Designing a nanobody against a DUF3168 domain-containing protein

The target is a DUF3168 domain-containing protein, with this sequence: MTFTPVDVPQLIKDCLKNDLPPDFPELSVVLEFPADWTLGSDPVLVIADDGGTVWKASTTTAIRMTSWTSGRDRTYVHAAVARLLAGKIPGVAAIVPGSVSGVLESRDESTGGDLASVIVRARARTQ

The starting binder is a nanobody, numbered sequentially along its chain: QVQLQESGGGLVQAGGSLRLSCAGSGRTFSTYLMAWFRQAPGKEREFVSSISPGGDIIVYRDSVKGRFTIARDNAANAVYLQMNSLKPEDTAVYYCAAFDLDYGYDYWGQGTQVTVSS

Computed backbone of the complex, before any changes:
Amino acid sequence: MTFTPVDVPQLIKDCLKNDLPPDFPELSVVLEFPADWTLGSDPVLVIADDGGTVWKASTTTAIRMTSWTSGRDRTYVHAAVARLLAGKIPGVAAIVPGSVSGVLESRDESTGGDLASVIVRARARTQ
Amino acid sequence: QVQLQESGGGLVQAGGSLRLSCAGSGRTFSTYLMAWFRQAPGKEREFVSSISPGGDIIVYRDSVKGRFTIARDNAANAVYLQMNSLKPEDTAVYYCAAFDLDYGYDYWGQGTQVTVSS
């Protein structure tokens, strides 16, 4: 491989992992769904690539942020949105204006955990 | 559905204080994430501060932390920005923004000018 694409989910995860837990010491910020998570576990915020579009010369990355909690709770996705709107995310040029989706809530049937999910679009900084 | 109006801007000497207000009309914004942004001439609009719907999550731009305080009063449908120890670098048009996280809409005020003289 002659070059490495920018890993936007990793950049967002690193930013949020550094900046959110001081205010939320219980929160884990990760890239993959927690296989061993159960009701009563500490909250988890999962950062994932939700897919991109290739119809433009420069593409943005759709980043899905999903919190897993015991009981309905939007706190962590709200905090994540607030942090990303603040900008100054290493390796990320911008969060696309107006790209913040509505929060979608659901329940994971296998664990019984409550999920809150939001999408933002981020543009990677080119070298 | 939400109309935002900023007020409280003006001319102030360095080291001084101002309090900005953002009044909402139409629908209440008690369920919205509220934020202040600013834009100086020739520069990009930049984030200043935000406050969650419940008021429990507050974020500041590093350069204003300890000097600016955001607060919300949901009963008055208002958000405030107390700006202390103002510096010439804080000179900008300040915008109030509301983010409807239920539906993914954002709303913006027209801005209020803050000018900090040395």
């Amino acid at each position: 491989m002659t070059f490495t694409p920018v890993d936007v989910p990793q950049l967002i995860k690193d930013c949020l992992k550094n900046d959110l837990p001081p205010d939320f010491p219980e929160l884990s910020v990760v890239l993959e769904f927690p296989a061993d998570w159960t009701l009563g576990s500490d909250p988890v915020l999962v950062i994932a690539d939700d897919g991109g579009t290739v119809w433009k010369a420069s593409t943005t990355t759709a980043i899905r942020m999903t919190s897993w909690t015991s009981g309905r709770d939007r706190t962590y996705v709200h905090a994540a949105v607030a942090r990303l709107l603040a900008g100054k995310i290493p390796g990320v040029a911008a969060i696309v204006p107006g790209s913040v989706s509505g929060v979608l809530e659901s329940r994971d049937e296998s664990t019984g955990g409550d999920l809150a999910s939001v999408i933002v679009r981020a543009r990677a900084r080119t070298q | 559905q939400v109309q935002l109006q900023e007020s409280g801007g003006g001319l102030v000497q360095a080291g001084g204080s101002l309090r900005l207000s953002c009044a909402g009309s139409g629908r209440t914004f008690s369920t919205y994430l509220m934020a202040w942004f600013r834009q100086a001439p020739g520069k990009e609009r930049e984030f200043v501060s935000s406050i969650s719907p419940g008021g429990d999550i507050i974020v500041y731009r590093d350069s204003v932390k300890g000097r600016f305080t955001i607060a919300r009063d949901n009963a008055a449908n208002a958000v405030y920005l107390q700006m202390n120890s103002l510096k010439p670098e804080d000179t900008a048009v300040y915008y109030c923004a509301a983010f409807d996280l239920d539906y993914g809409y954002d709303y913006w005020g027209q801005g209020t000018q803050v000018t900090v003289s040395s």

All structures and binding effects described here come from computer prediction, not from laboratory measurement.

What happens when the binder takes P53T, D102Q and D106S together? Pro53 in CDR2 rests against the target's His78, while in CDR3, Asp102 forms a salt bridge with target Arg74 and Asp106 grazes target Gly98. The variant scores below the starting design, and no reliable binding arrangement emerges. Neutral glutamine cannot keep the salt bridge, which is a plausible cause, but the three effects cannot be separated.

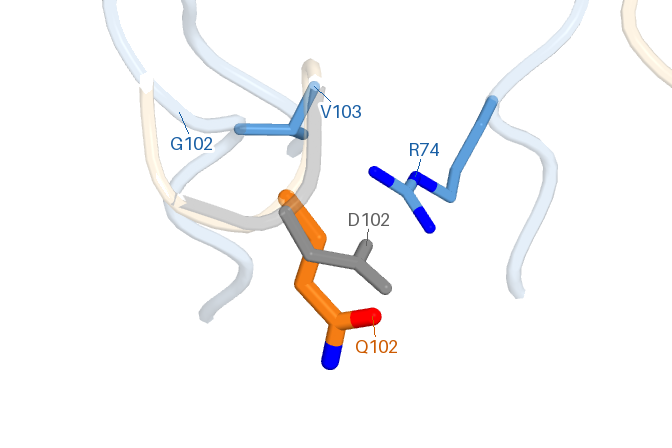
The binder's D102Q substitution, with the old side chain in gray, the new one in orange, and target Arg74, Gly102 and Val103 in blue. These views use one predicted model apiece and draw its polar contacts as dashes; the description keeps to bonds found in a majority of the models.

How does the starting design respond to L101Y alone? Leu101 in CDR3 lies against target His78, and its backbone hydrogen-bonds to that of target Val103. The result is a predicted loss, with the binder's placement uncertain. Tyrosine is longer and more rigid than leucine, and may not fit the loop as it stands here.

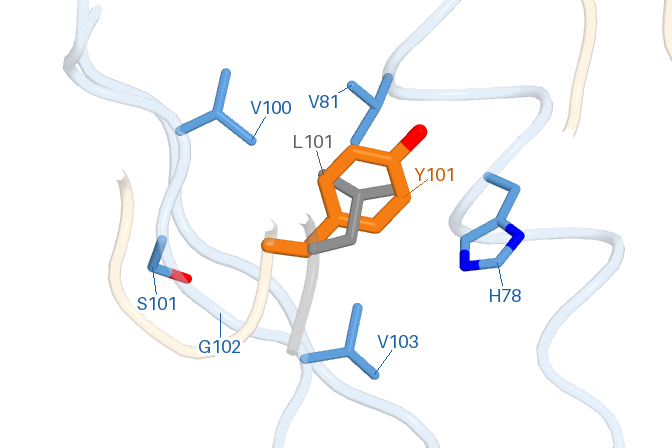
L101Y shown with target His78, Val81 and Val103.

What about combining G54S, V59F and Y105T? The binder's Val59, in CDR2, touches Ala82 on a target helix, whereas its Gly54 and Tyr105 have no consistent contact. This variant is favored by the calculation and becomes the current lead, carrying all three substitutions forward. Phe59 keeps the Ala82 contact and extends to target Arg83, while Ser54 and Thr105 still make no lasting contact. An aromatic ring could cover more of the helix than valine does, though no variant isolates its contribution.

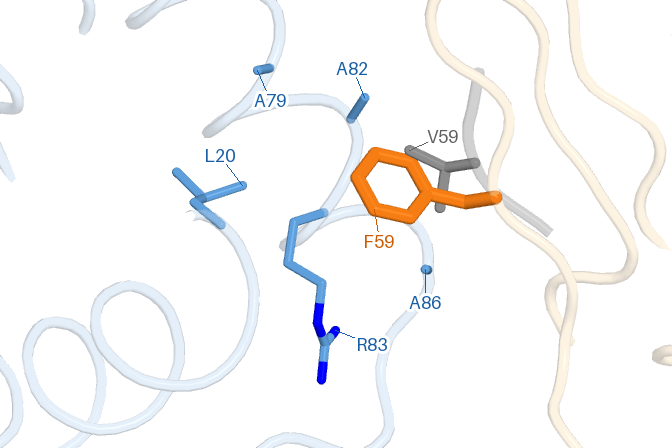
V59F shown with target Ala82, Arg83 and Ala86.

How does the current lead fare with L33F, I57L and Y103S? The binder's Leu33 in CDR1 sits on target Ala82, Ile57 in CDR2 meets target Phe24, and Tyr103 in CDR3 just reaches target Gly102. Predicted affinity decreases sharply, and the complex has no dependable geometry. Phenylalanine might crowd the helix, or leucine's different branching might suit Phe24 less well, but no single substitution can be blamed.

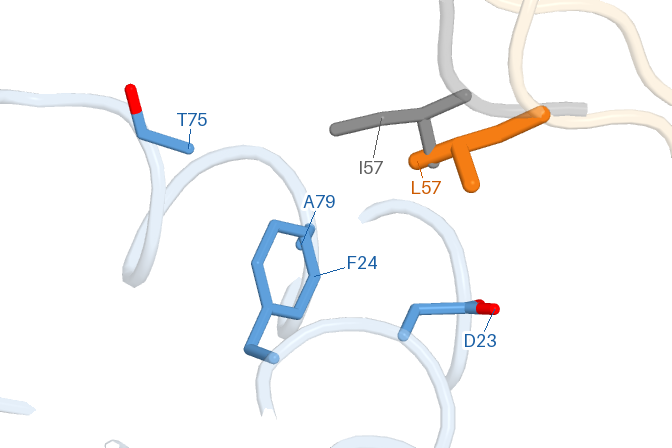
I57L shown with target Phe24, Thr75 and Ala79.

What does L101Y do now that the binder carries Ser54, Phe59 and Thr105? Here Leu101 contacts both His78 and Val81 of the target and retains its backbone hydrogen bond to target Val103. The variant scores far below the current lead. With its docking unresolved, contacts offer no explanation, although the ring may again be hard to accommodate among these particular neighbors.

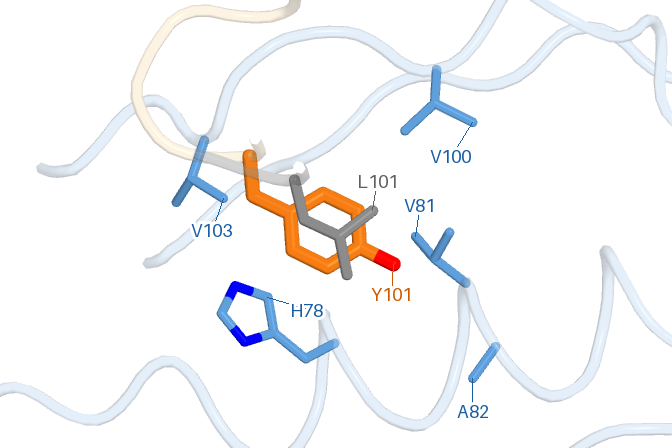
L101Y shown with target His78, Val81, Ala82 and Val103.

What follows from L33W, S50K and Y103H? The binder's Leu33 leans on target Ala82, which Ser50 in CDR2 also brushes, and its Tyr103 lightly touches target Gly102. The combination is strongly disfavored by the calculation, and the binder finds no settled position. Two larger side chains, one of them charged, could be too much beside a small nonpolar alanine, though His103 may also contribute.

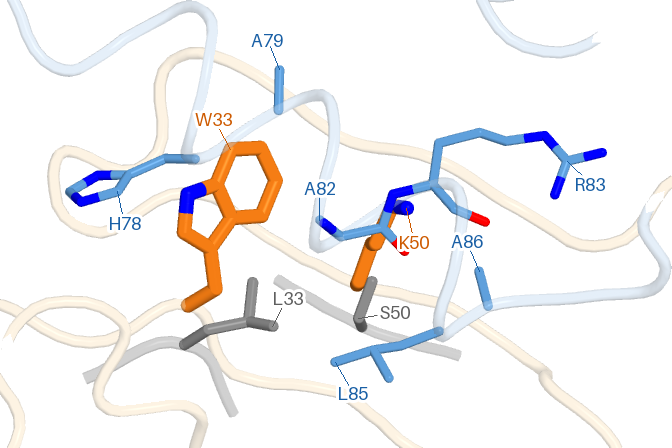
L33W and S50K shown with target His78, Ala82, Leu85 and Ala86.

What is the effect of D102V by itself? In the current lead, Asp102 lies against target Arg74 and forms a salt bridge with it, hydrogen-bonds to target His78, and pairs backbone to backbone with target Val103. The substitution is predicted to weaken binding. The new valine only skims the target's Arg74, Gly102 and Val103. It has neither a charge nor a side-chain hydrogen bond acceptor, so the lost polar contacts probably explain the decline.

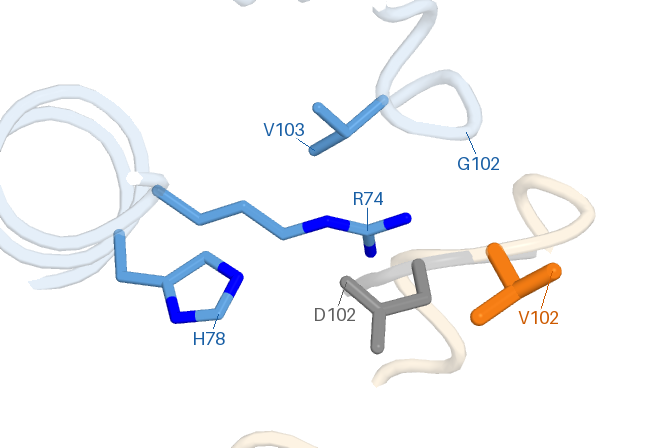
D102V shown with target Arg74, His78, Gly102 and Val103.

Where does F99H take the design? The binder's Phe99, in CDR3, rests on Leu85 of a target helix. The substitution brings a large predicted gain and is carried forward in the current lead. His99 holds on to Leu85 and adds Val100 in a target loop, while the binder's Phe59 now also reaches target Ala86. The smaller, more polar ring may let the nanobody settle closer to both helix and loop, although these modest contact changes only partly account for so large an effect.

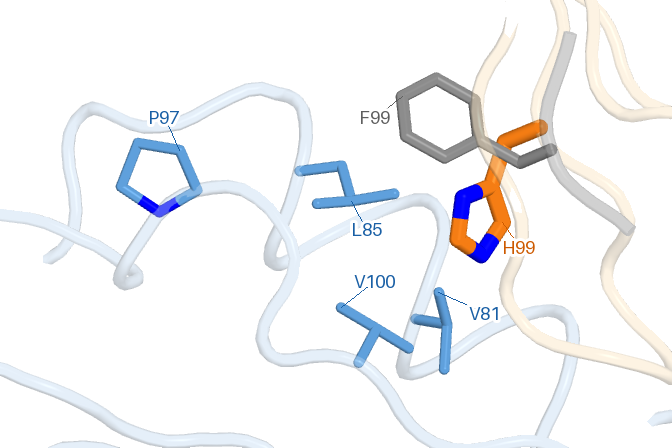
F99H shown with target Val81, Leu85, Pro97 and Val100.

What if G104N is added to this design? The binder's Gly104, in CDR3, makes glancing contact with the target loop at Val100, Ser101 and Gly102. The variant shows a large predicted loss and cannot be placed with confidence. Glycine has no side chain and can adopt backbone angles that are difficult for most residues, so asparagine may either crowd the target or reshape CDR3.

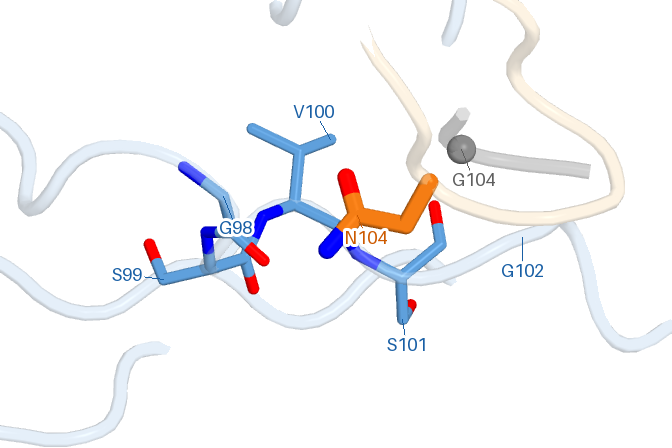
G104N shown with target Val100, Ser101 and Gly102.

How does F59R compare with the current lead? The binder's Phe59 spans Ala82, Arg83 and Ala86 on the target helix. Predicted affinity decreases steeply, and no clear bound arrangement remains. Arginine would put a positive charge near target Arg83 and remove a nonpolar cover from the two alanines, either of which could be costly.

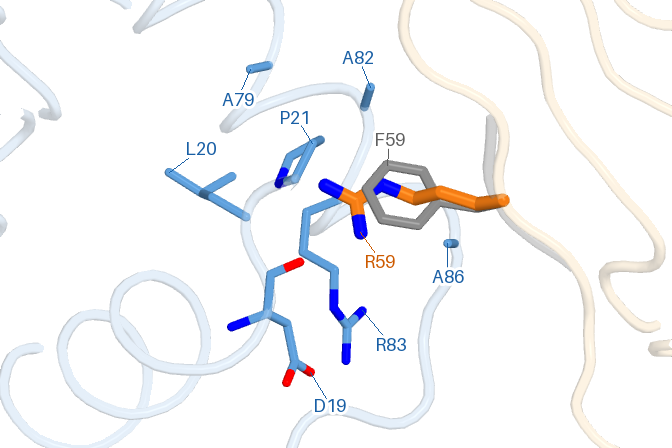
F59R shown with target Ala82, Arg83 and Ala86.

What does the calculation make of L101Q? At this stage, the binder's Leu101 nestles against target His78 and Val81. The variant is strongly disfavored, and its position on the target is uncertain. Glutamine is similar to leucine in size but flexible and polar, so it probably offers Val81 a poorer hydrophobic partner.

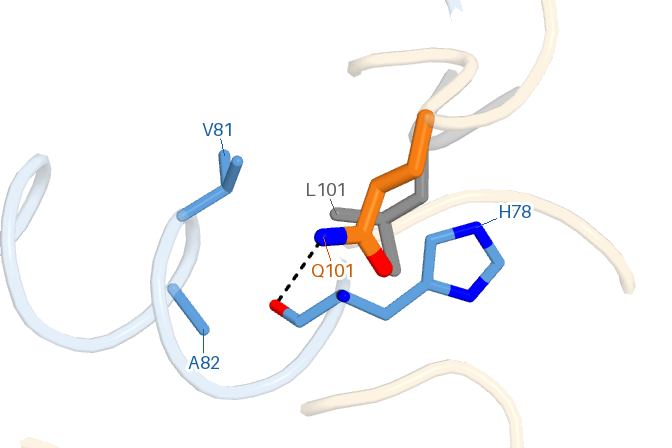
L101Q shown with target His78, Val81 and Ala82.

And how does D102S perform? The binder's Asp102 still has its close contact and salt bridge with target Arg74, along with hydrogen bonds to target His78 and the Val103 backbone. Serine is predicted to weaken binding greatly, leaving no trustworthy model of the complex. It can form hydrogen bonds but is short and uncharged. Taken with the valine result, this suggests that the negative charge is what matters here.

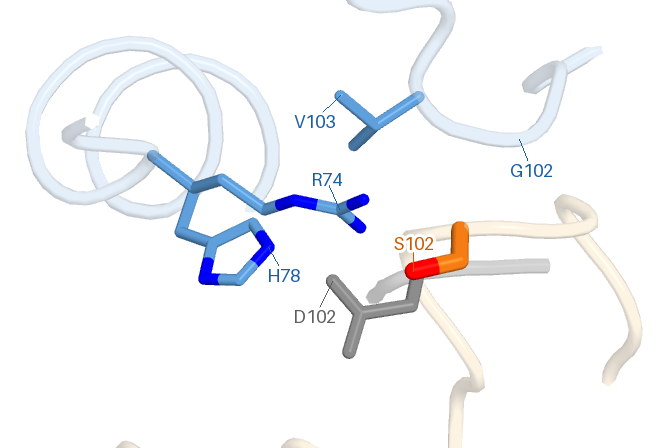
D102S shown with target Arg74, His78, Gly102 and Val103.

What does L101Y do in a binder that carries His99? The Leu101 being replaced lies against target His78 and Val81. This time the variant scores above the current lead and takes its place. Tyr101 keeps both contacts, hydrogen-bonds to the backbone of His78, and makes a backbone-to-backbone hydrogen bond with target Val103. The binder's Asp102 loses its close packing on Arg74 and its hydrogen bonds to His78 and Val103, but keeps the salt bridge.

Tyrosine seems to suit this site by combining a nonpolar ring with the capacity to hydrogen-bond. Yet only F99H separates this variant from the previous L101Y variant, which had a large predicted loss. Its benefit therefore depends on position 99, perhaps because histidine leaves room or positions CDR3 in a way phenylalanine does not.

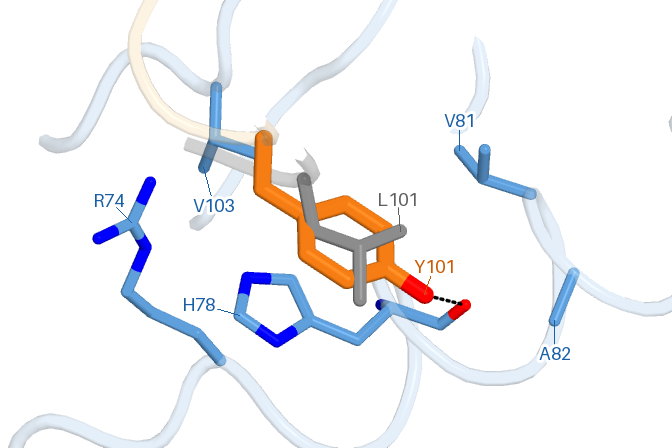
L101Y shown with target Arg74, His78, Val81 and Val103.

What comes of L33N, F59W and D102F together? The binder's Leu33 touches target Ala82, Phe59 covers target Ala82 and Arg83, and Asp102 pairs with target Arg74. The outcome is a large predicted loss, with no well-defined docking. Removing the salt bridge is a likely contributor, given the single substitutions at 102, but polar asparagine and bulky tryptophan near Ala82 may matter too.

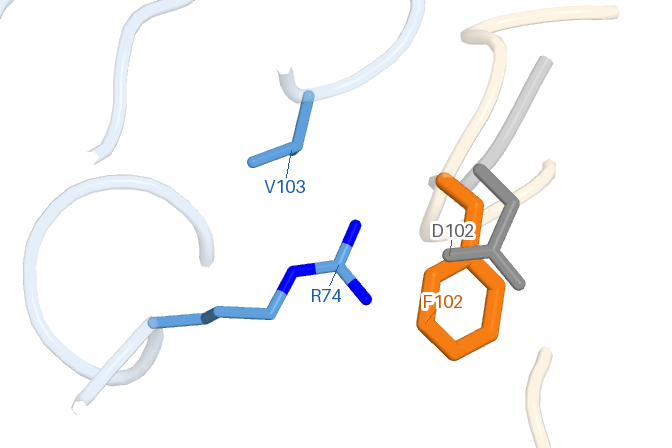
D102F shown with target Arg74 and Val103.

What difference does D106Q make? The binder's Asp106 has only a faint contact with target Gly98. Predicted affinity is essentially unchanged, and the current lead keeps its aspartate. Gln106 grazes target Leu85 as well as Gly98, but makes no firm contact. The position appears to lie at the rim of the interface, where its charge counts for little.

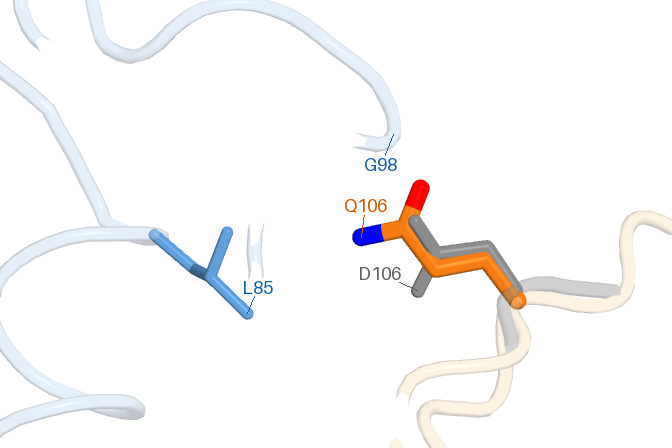
D106Q shown with target Leu85 and Gly98.

How does the design respond to Y101D? The binder's Tyr101 rests on target His78 and Val81 and hydrogen-bonds to the backbones of target His78 and Val103. The variant falls far below the current lead in the calculation, without a reliable bound position. Aspartate is probably too short to replace the ring, and would bring a charge beside nonpolar Val81. As with glutamine, polarity without a hydrophobic surface seems a poor match.

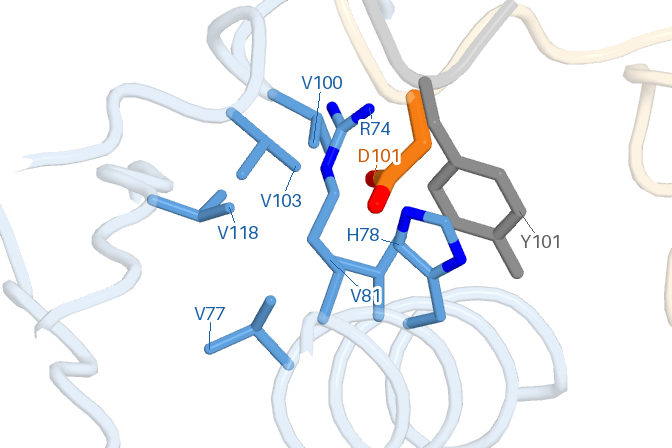
Y101D shown with target Arg74, His78, Val81 and Val103.

What happens with G104R? The binder's Gly104 still skims Val100, Ser101 and Gly102 in the target loop. Predicted affinity decreases markedly, and the model cannot place the binder with any certainty. Asparagine and arginine differ in size and charge yet share this outcome, which suggests that the position needs glycine's compactness or backbone freedom.

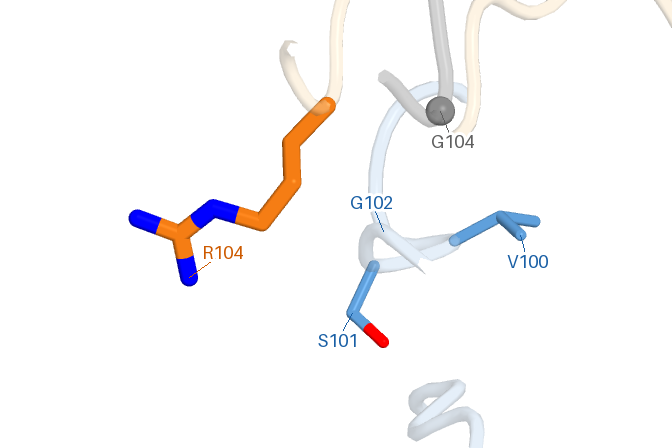
G104R shown with target Val100, Ser101 and Gly102.

The best design overall carries G54S, V59F, F99H, L101Y and Y105T. It scores far above the starting nanobody, and its interface is predicted with confidence. Its sequence is: QVQLQESGGGLVQAGGSLRLSCAGSGRTFSTYLMAWFRQAPGKEREFVSSISPSGDIIFYRDSVKGRFTIARDNAANAVYLQMNSLKPEDTAVYYCAAHDYDYGTDYWGQGTQVTVSS

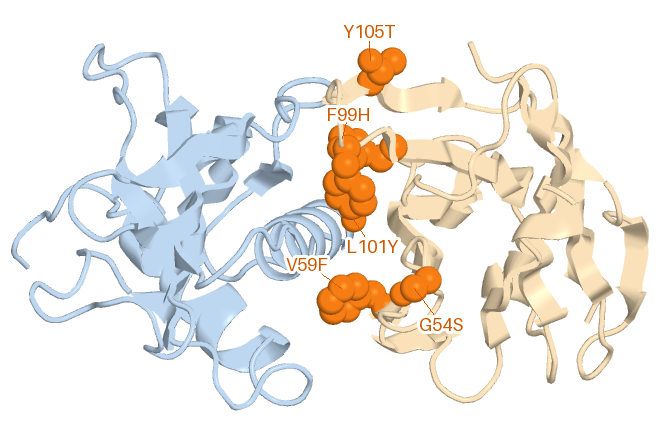
The whole final complex, with the target in pale blue, the binder in pale orange, and side chains that differ from the start as orange spheres.

What, then, does this target want from a binder? The predictions favor nonpolar and aromatic side chains over its helical surface. The binder's Leu33 meets target Ala82, Phe59 covers Ala82 and Arg83, Ile57 reaches Ala79 and the loop residue Phe24, and framework Phe47 rests on Ala86. Positions 33 and 57 change only in combined variants and 47 never changes, so their exact requirements remain open.

In CDR3, the predictions favor histidine at 99 against target Leu85 and Val100, and aspartate at 102 opposite target Arg74. Position 101 appears to need a hydrophobic surface for target His78 and Val81, with tyrosine preferred to leucine only when His99 is present. Glycine is favored at 104, beside the target loop, while 106 accepts aspartate or glutamine.

The calculations argue against arginine at binder position 59, glutamine or aspartate at 101, tyrosine at 101 alongside Phe99, a neutral residue at 102, and asparagine or arginine at 104. They also suggest caution with added bulk near target Ala82 from binder positions 33 and 50. The binder's framework Arg61 remains close to the like-charged target Lys88, a possible repulsion that no variant tests.